# Minibinder design against a cupin domain-containing protein from Baekduia soli

Target: MTSAKLGNMVVESKEVAMSDVTQVPRRHETPNAVMHTYASRALTGTVLAVWSVEMEPGATGPVHVVDGEQVIVVIDGELELTLRGETRTLRAGASAVLPAGDRRQLVNRADSPAMTLVSSRSGVRASTAQQDGVPLPWAV

Starting binder: QEEEEEFEAFYIYLQVYYSFLQEKAEKTGKDKDKKKFKKFKELAKHKNYNDYEDNYKEAMKFLKDDEEEFQKYLKKQQ

The predicted pose of the binder on its target:
Amino acid sequence: MTSAKLGNMVVESKEVAMSDVTQVPRRHETPNAVMHTYASRALTGTVLAVWSVEMEPGATGPVHVVDGEQVIVVIDGELELTLRGETRTLRAGASAVLPAGDRRQLVNRADSPAMTLVSSRSGVRASTAQQDGVPLPWAV
Amino acid sequence: QEEEEEFEAFYIYLQVYYSFLQEKAEKTGKDKDKKKFKKFKELAKHKNYNDYEDNYKEAMKFLKDDEEEFQKYLKKQQ
Repeated sequence: MTSAKLGNMVVESKEVAMSDVTQVPRRHETPNAVMHTYASRALTGTVLAVWSVEMEPGATGPVHVVDGEQVIVVIDGELELTLRGETRTLRAGASAVLPAGDRRQLVNRADSPAMTLVSSRSGVRASTAQQDGVPLPWAV
Repeated sequence: QEEEEEFEAFYIYLQVYYSFLQEKAEKTGKDKDKKKFKKFKELAKHKNYNDYEDNYKEAMKFLKDDEEEFQKYLKKQQ
């Protein structure tokens, strides 16, 4: 960490280089989804994580919590989101804020894949029960 | 009921383990790692959360065999 000085002083700051820009997203799989990470602490040096999820037709995700706020945007297809006991269909262009600690479930009831873009802080952890969560590799 | 609660508690953990195996198979390229991932992929195949429960105990055997390495992997995610 470098310090910055004003005026005639030498400015020392963390160098922002083109290496913080990537053309090849990092890929992970789960049984019903493929994730691509475009930005994260490990990949690009940012405190934010941004990844896409392609969710298979008919797939039902678990009811779970995440220990940091997430924003989800549906890019293609549609998904059912259940949050705080309410179920809504999110279609392309729709977004939702998923508060830290709230139980949520995502379901793709359609017969085609759904794609979302998801953002959170790097290093969020997820769980299905009241316990310390597990780090999500696509958000690291 | 106790088994159902246990499965629920570890479901996300097993999802991350799936991703660990996939990542390892890609990065190492070794036949051993590719074969292990292919076998686990068939075991973990499901559309609905509840369908995976039938294979939970066998899936946990895979994870138990890798527990030390998987814990190191998780620690690196912090």

All structures and effects on binding here come from computer prediction, so treat them as plausible estimates and not as measurements.

## Helix 1 against target H64 and A126–T128

Step 1, I12Y/Q22N/H46N, is predicted to be neutral. Binder I12 lies against target H64 and A126–T128, and the larger tyrosine trades S127 and T128 for P62 and L136. The shorter N22 gives up a hydrogen bond to the target's E29 backbone, and N46 leaves target P31 and N32. Binder E23 also loses its hydrogen bond to target H28. Gains and losses may cancel, and the starting design remains the template, the best design so far on which each step builds.

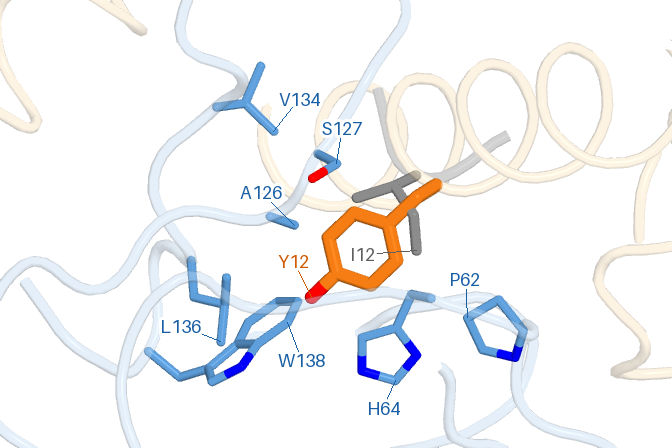
I12Y near target P62, H64, A126 and L136, with the old side chain gray, the new one orange and target residues blue. Each close-up shows one of several predicted models, with close polar atoms joined by dashes; the text follows the consensus of the predictions, so the two can differ.

In step 2, Q1M/I12V is predicted to make little difference. Position 1 is off the interface. The smaller V12 keeps target H64 and T128 but loses A126 and S127, while binder A9 and Y13 pick up T128. Position 12 seems flexible about size, though neither change is kept.

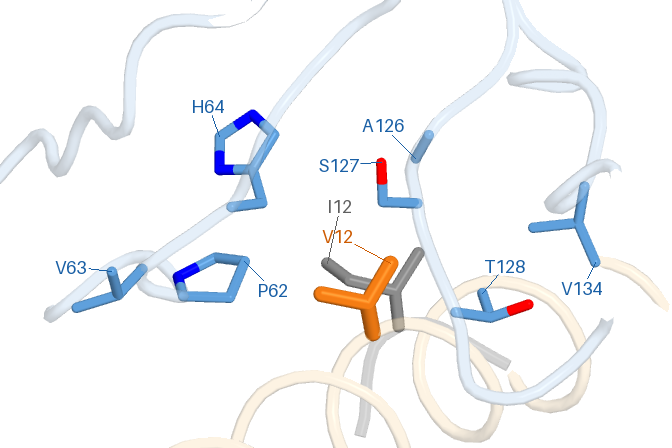
I12V beside target H64 and A126–T128.

## Contacts near target R27–P31 and P135–V140

Step 3 tries E26T/F37M/Y73F, which is predicted to be severely damaging. No reliable placement emerges, so only the old contacts offer clues. Binder E26 forms a salt bridge with target R27, F37 grazes target E29, and Y73 rests on target P137. Threonine cannot supply that charge pair, one possible cause among the three changes.

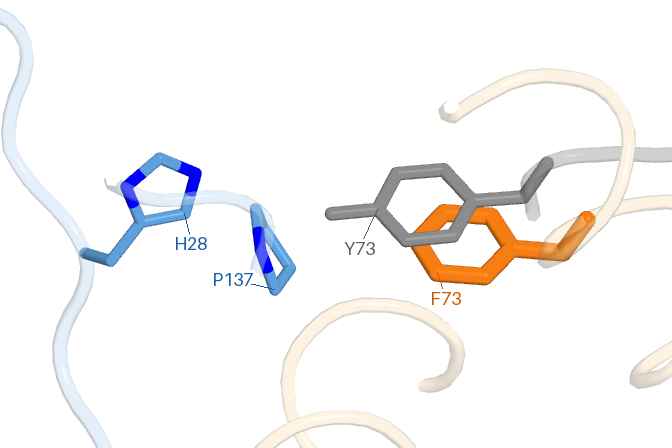
Y73F with target H28 and P137.

Y18F/E23R, step 4, is predicted to destabilize the complex greatly. F18 covers target E29–P31 as the tyrosine does, only without a hydroxyl. R23 still touches target H28 but loses the hydrogen bond. Since step 1 tolerates losing that bond, I would suspect the new positive charge near target R27, or the missing hydroxyl.

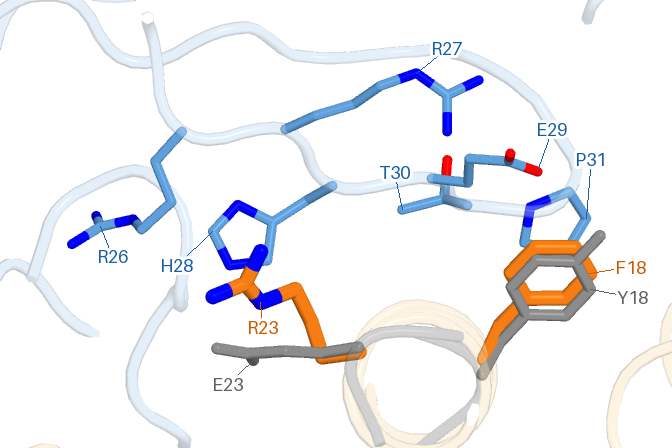
Y18F and E23R along target R26–P31.

For step 5, E26N/A44K/Q77A is predicted to be deleterious. K44 gains hydrogen bonds to target P31 and N32 and a salt bridge to target E56. However, the uncharged N26 loses target R27, and the short A77 keeps target P135 but no longer reaches V140. The new polar contacts apparently do not make up for the losses.

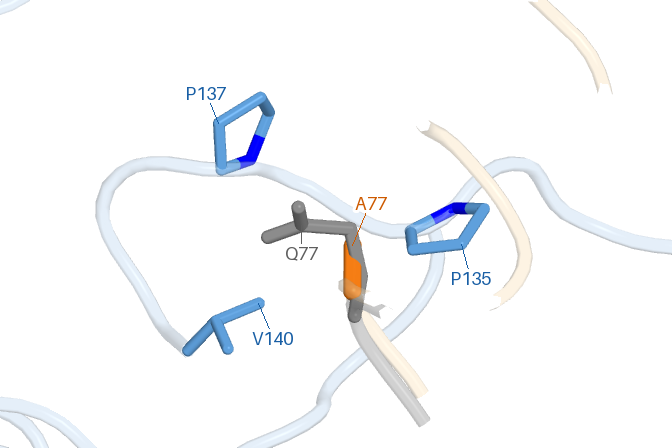
Q77A near target P135, P137 and V140.

## Helices 1 and 3 along the target surface

Step 6, F10Y/Y13P, is predicted to be beneficial. Position 10 has no lasting target contact with either ring. Y13 leans on target V134, which the proline only brushes, and binder S19 gains a hydrogen bond to the target's E29 backbone. Proline usually disrupts a helix, so it might alter how helix 1 sits, but the contacts do not settle which change helps. Both enter the template.

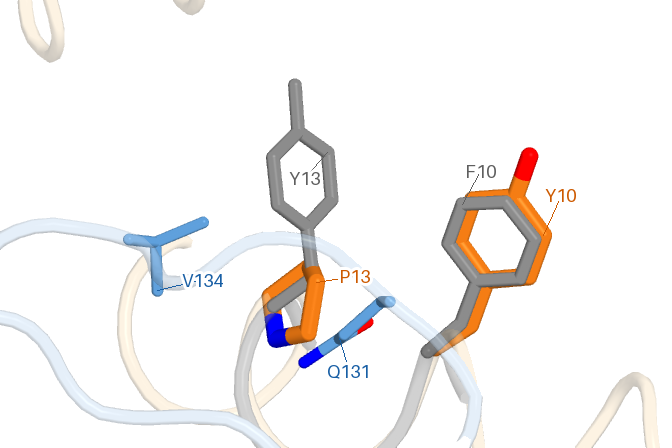
Y13P and F10Y with target Q131 and V134.

In step 7, A44M/Q77Y is predicted to destabilize the complex. M44 makes fuller contact with target P31 than alanine does, and Y77 adds target P137 to P135 and V140. These extra contacts do not explain the result, and covering more surface need not mean a better fit.

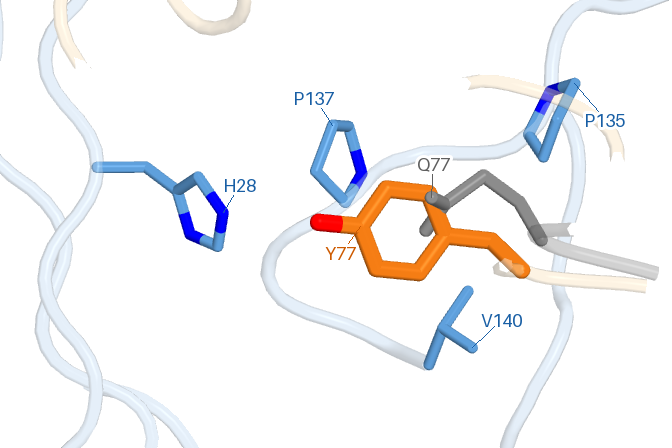
Q77Y among target H28, P135, P137 and V140.

E8Q/Q77R, step 8, is predicted to be highly deleterious, and the binder's placement becomes uncertain. Binder E8 bonds to target T128 through its backbone, which glutamine could also do. Arginine brings a charge to the position facing nonpolar target P135 and V140. Both changes make the binder more positive, and either could be responsible.

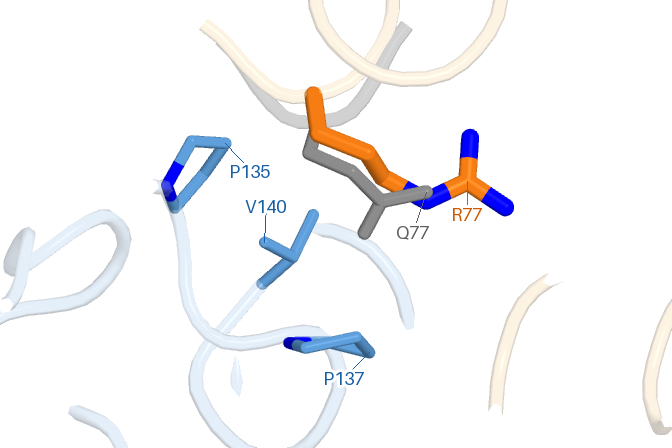
Q77R beside target P135, P137 and V140.

Step 9 introduces Q15V/F37L and is predicted to be very damaging. Binder Q15 spans target T30 and P31, whereas valine reaches only T30. L37 loses the phenylalanine's faint contact with target E29. A short, branched residue may suit this helical position poorly, or removing the ring may disturb the binder's own packing.

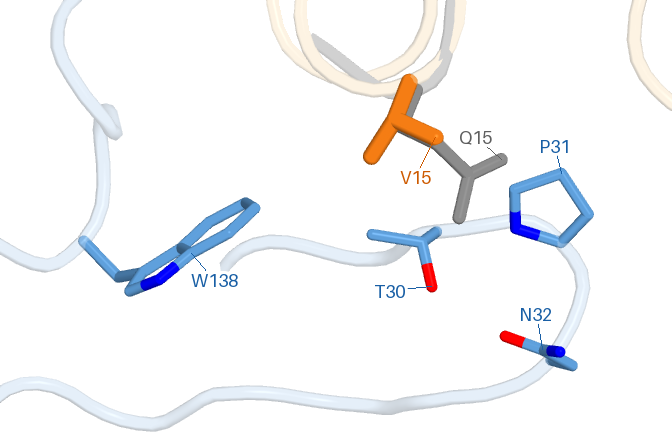
Q15V near target T30, P31 and N32.

With step 10, E6I/I12V/D66N is predicted to stabilize the complex. V12 sits against target A126–T128 and lets go of H64, while positions 6 and 66 stay off the interface. I12V is also part of neutral step 2, so the gain may come from removing two negative charges or from the new background. All three changes join the template.

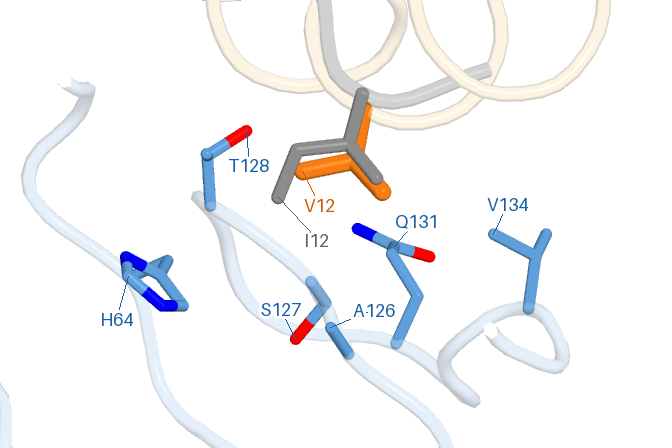
I12V with target H64, A126–T128 and V134.

Step 11, Q1M/A59I/Q77Y, is predicted to be strongly destabilizing. Binder positions 1 and 59 do not engage the target, and Y77 meets target P135 and V140 just as glutamine does. Q1M appears harmless in step 2, so suspicion falls on the tyrosine or on isoleucine crowding the binder's fold.

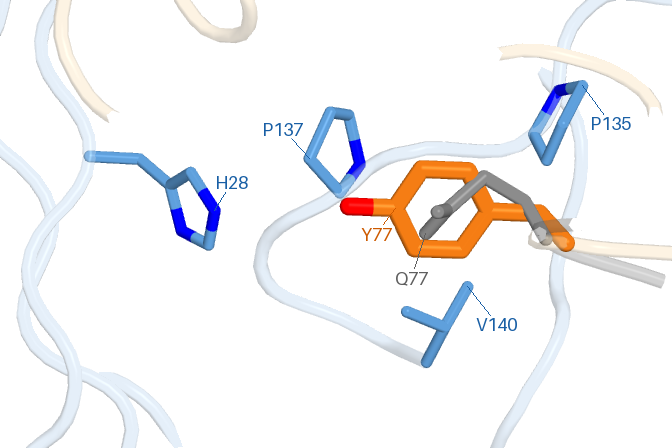
Q77Y facing target P135, P137 and V140.

For Q15S/Q77Y in step 12, the predicted effect is severely deleterious. The small S15 touches target T30 instead of P31, and Y77 again keeps P135 and V140. A new salt bridge from binder E8 to target R103 does not rescue the design. Together with step 9, this hints that position 15 prefers a longer side chain.

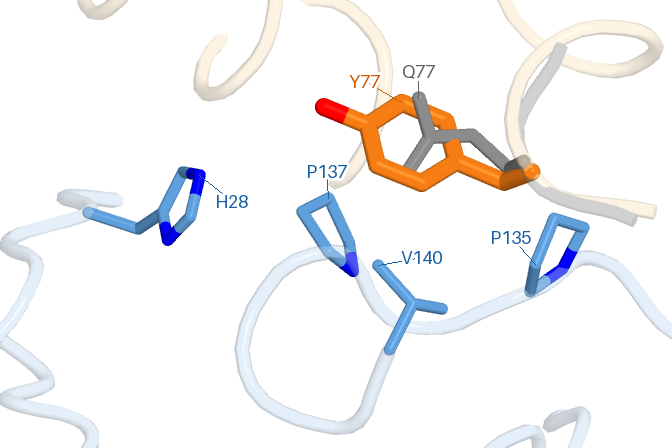
Q77Y and its target neighbors H28, P135, P137 and V140.

## Around target R27–P31, T60–P62 and V134–V140

Step 13, V16Y/Y18R/E23Y, is predicted to be extremely damaging, with no dependable binding arrangement. In the template, V16 fits against target V134 and P137, Y18 covers target E29–P31, and E23 bonds to target H28. A bulky ring at 16, the lost ring at 18 and the lost acid at 23 could each contribute.

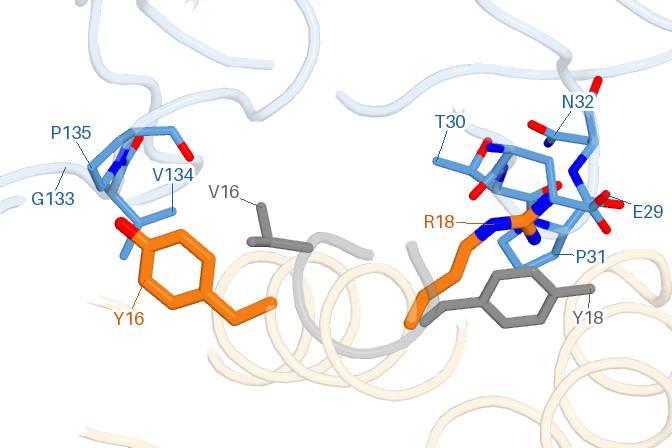
Y18R and V16Y, with the variant laid onto the earlier design's pose, near target E29–N32 and G133–P135.

Q1M/Q22A in step 14 is predicted to be tolerated. A22 still touches target E29, but loses the backbone hydrogen bond and the contact with target H28. The links from binder E23 to target H28 (the hydrogen bond) and from binder Q15 to target P31 also go, so neither looks essential by itself. M1 stays clear of the target, and the template is unchanged.

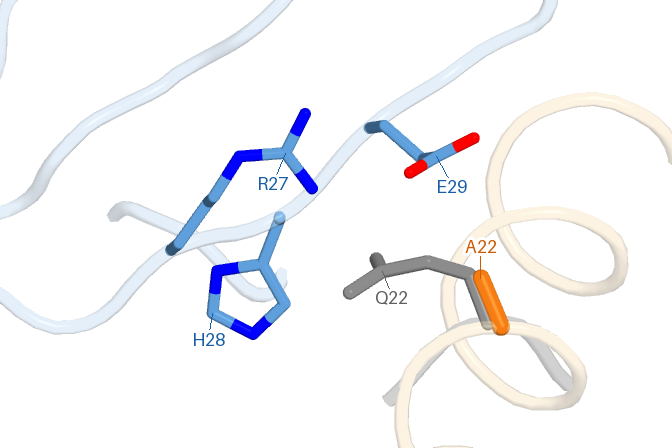
Q22A beside target R27, H28 and E29.

In step 15, E23K/E26S/Y49F is predicted to destabilize the complex sharply. K23 bonds to the target's R27 backbone instead of H28, S26 loses the R27 salt bridge, and F49 leaves target P62 and only skims T60. Replacing two acids with a base and a neutral residue plausibly suits an arginine-bearing strand badly, as steps 3 to 5 also suggest.

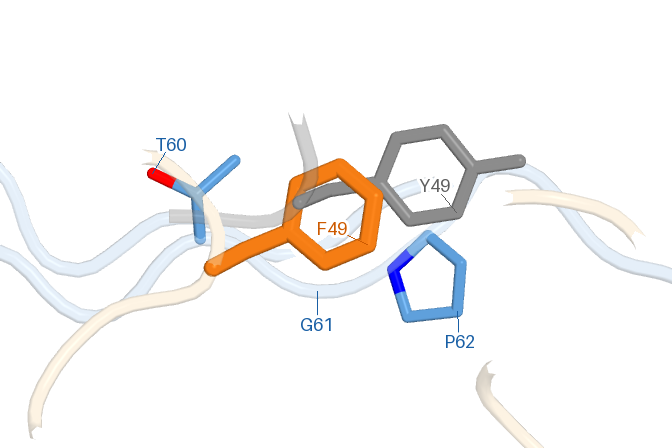
Y49F near target T60, G61 and P62.

Step 16 pairs Q77Y/Q78E and is predicted to be deleterious. Y77 retains target P135 and V140, and E78 stays at the fringe of target R125 without forming a salt bridge. The contacts give no clear cause, but Q77Y is a recurring feature of designs that fare worse.

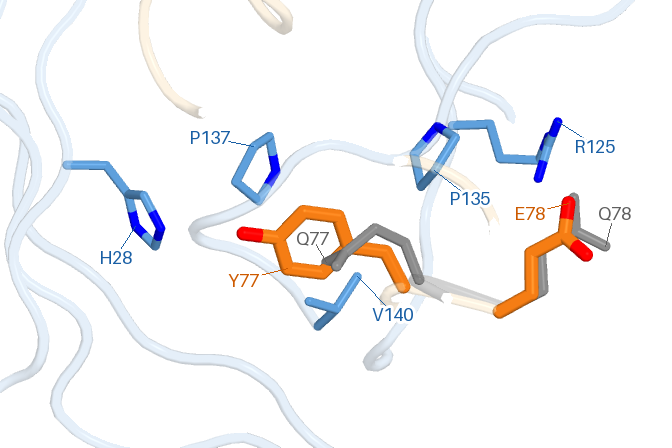
Q77Y and Q78E with target R125, P135, P137 and V140.

A44Q/K45M/N48W, step 17, is predicted to be heavily damaging. M45 settles against target P31, but Q44 and W48 make no persistent contact. The hydrogen bond from N48 to target T60 disappears, and neighboring binder K47 loses target N32 and G58. Tryptophan may be too bulky for a loop that relies on close polar contacts.

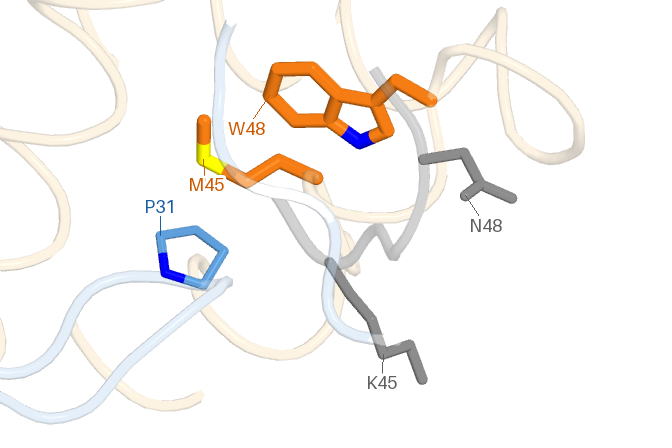
N48W and K45M near target P31, with the old binder laid onto the new pose.

## The interface as a whole

The best design comes from step 10 and carries E6I/F10Y/I12V/Y13P/D66N. It is predicted to be far more advantageous than the start, with a confidently modelled interface.

Final binder: QEEEEIFEAYYVPLQVYYSFLQEKAEKTGKDKDKKKFKKFKELAKHKNYNDYEDNYKEAMKFLKDNEEEFQKYLKKQQ

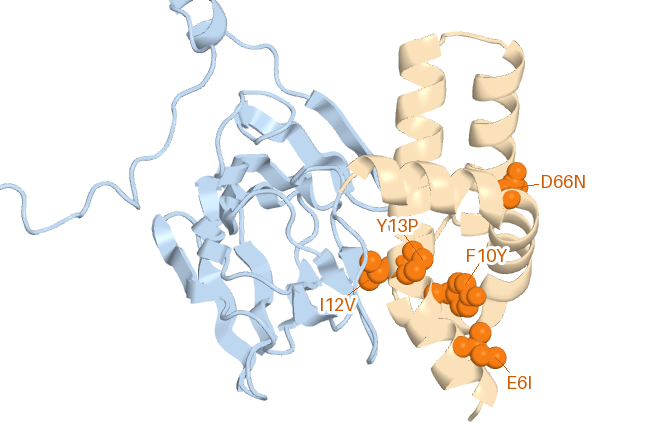
The final complex, with the target pale blue, the binder pale orange and side chains that differ from the start as orange spheres.

Every step combines changes, so individual preferences are inferences. Along binder helix 1, the predictions favor acids at 23 and 26 facing target H28 and R27, tyrosine at 18 over target E29–P31, and glutamine at 15 by target P31. They also favor compact hydrophobic residues at 12, against target A126–T128, and at 16, against target V134 and P137. Position 12 accepts other sizes, position 22 tolerates shortening, and 13 does not seem to need a ring.

Beyond helix 1, the predictions favor keeping the K47 backbone and the small polar N48 bonded to target T60, Y49 on target P62, and Q77 against target P135 and V140. They argue against a positive charge at 23, loss of the acid at 26, short residues at 15, bulky rings at 16 or 48, and alanine, arginine or tyrosine at 77.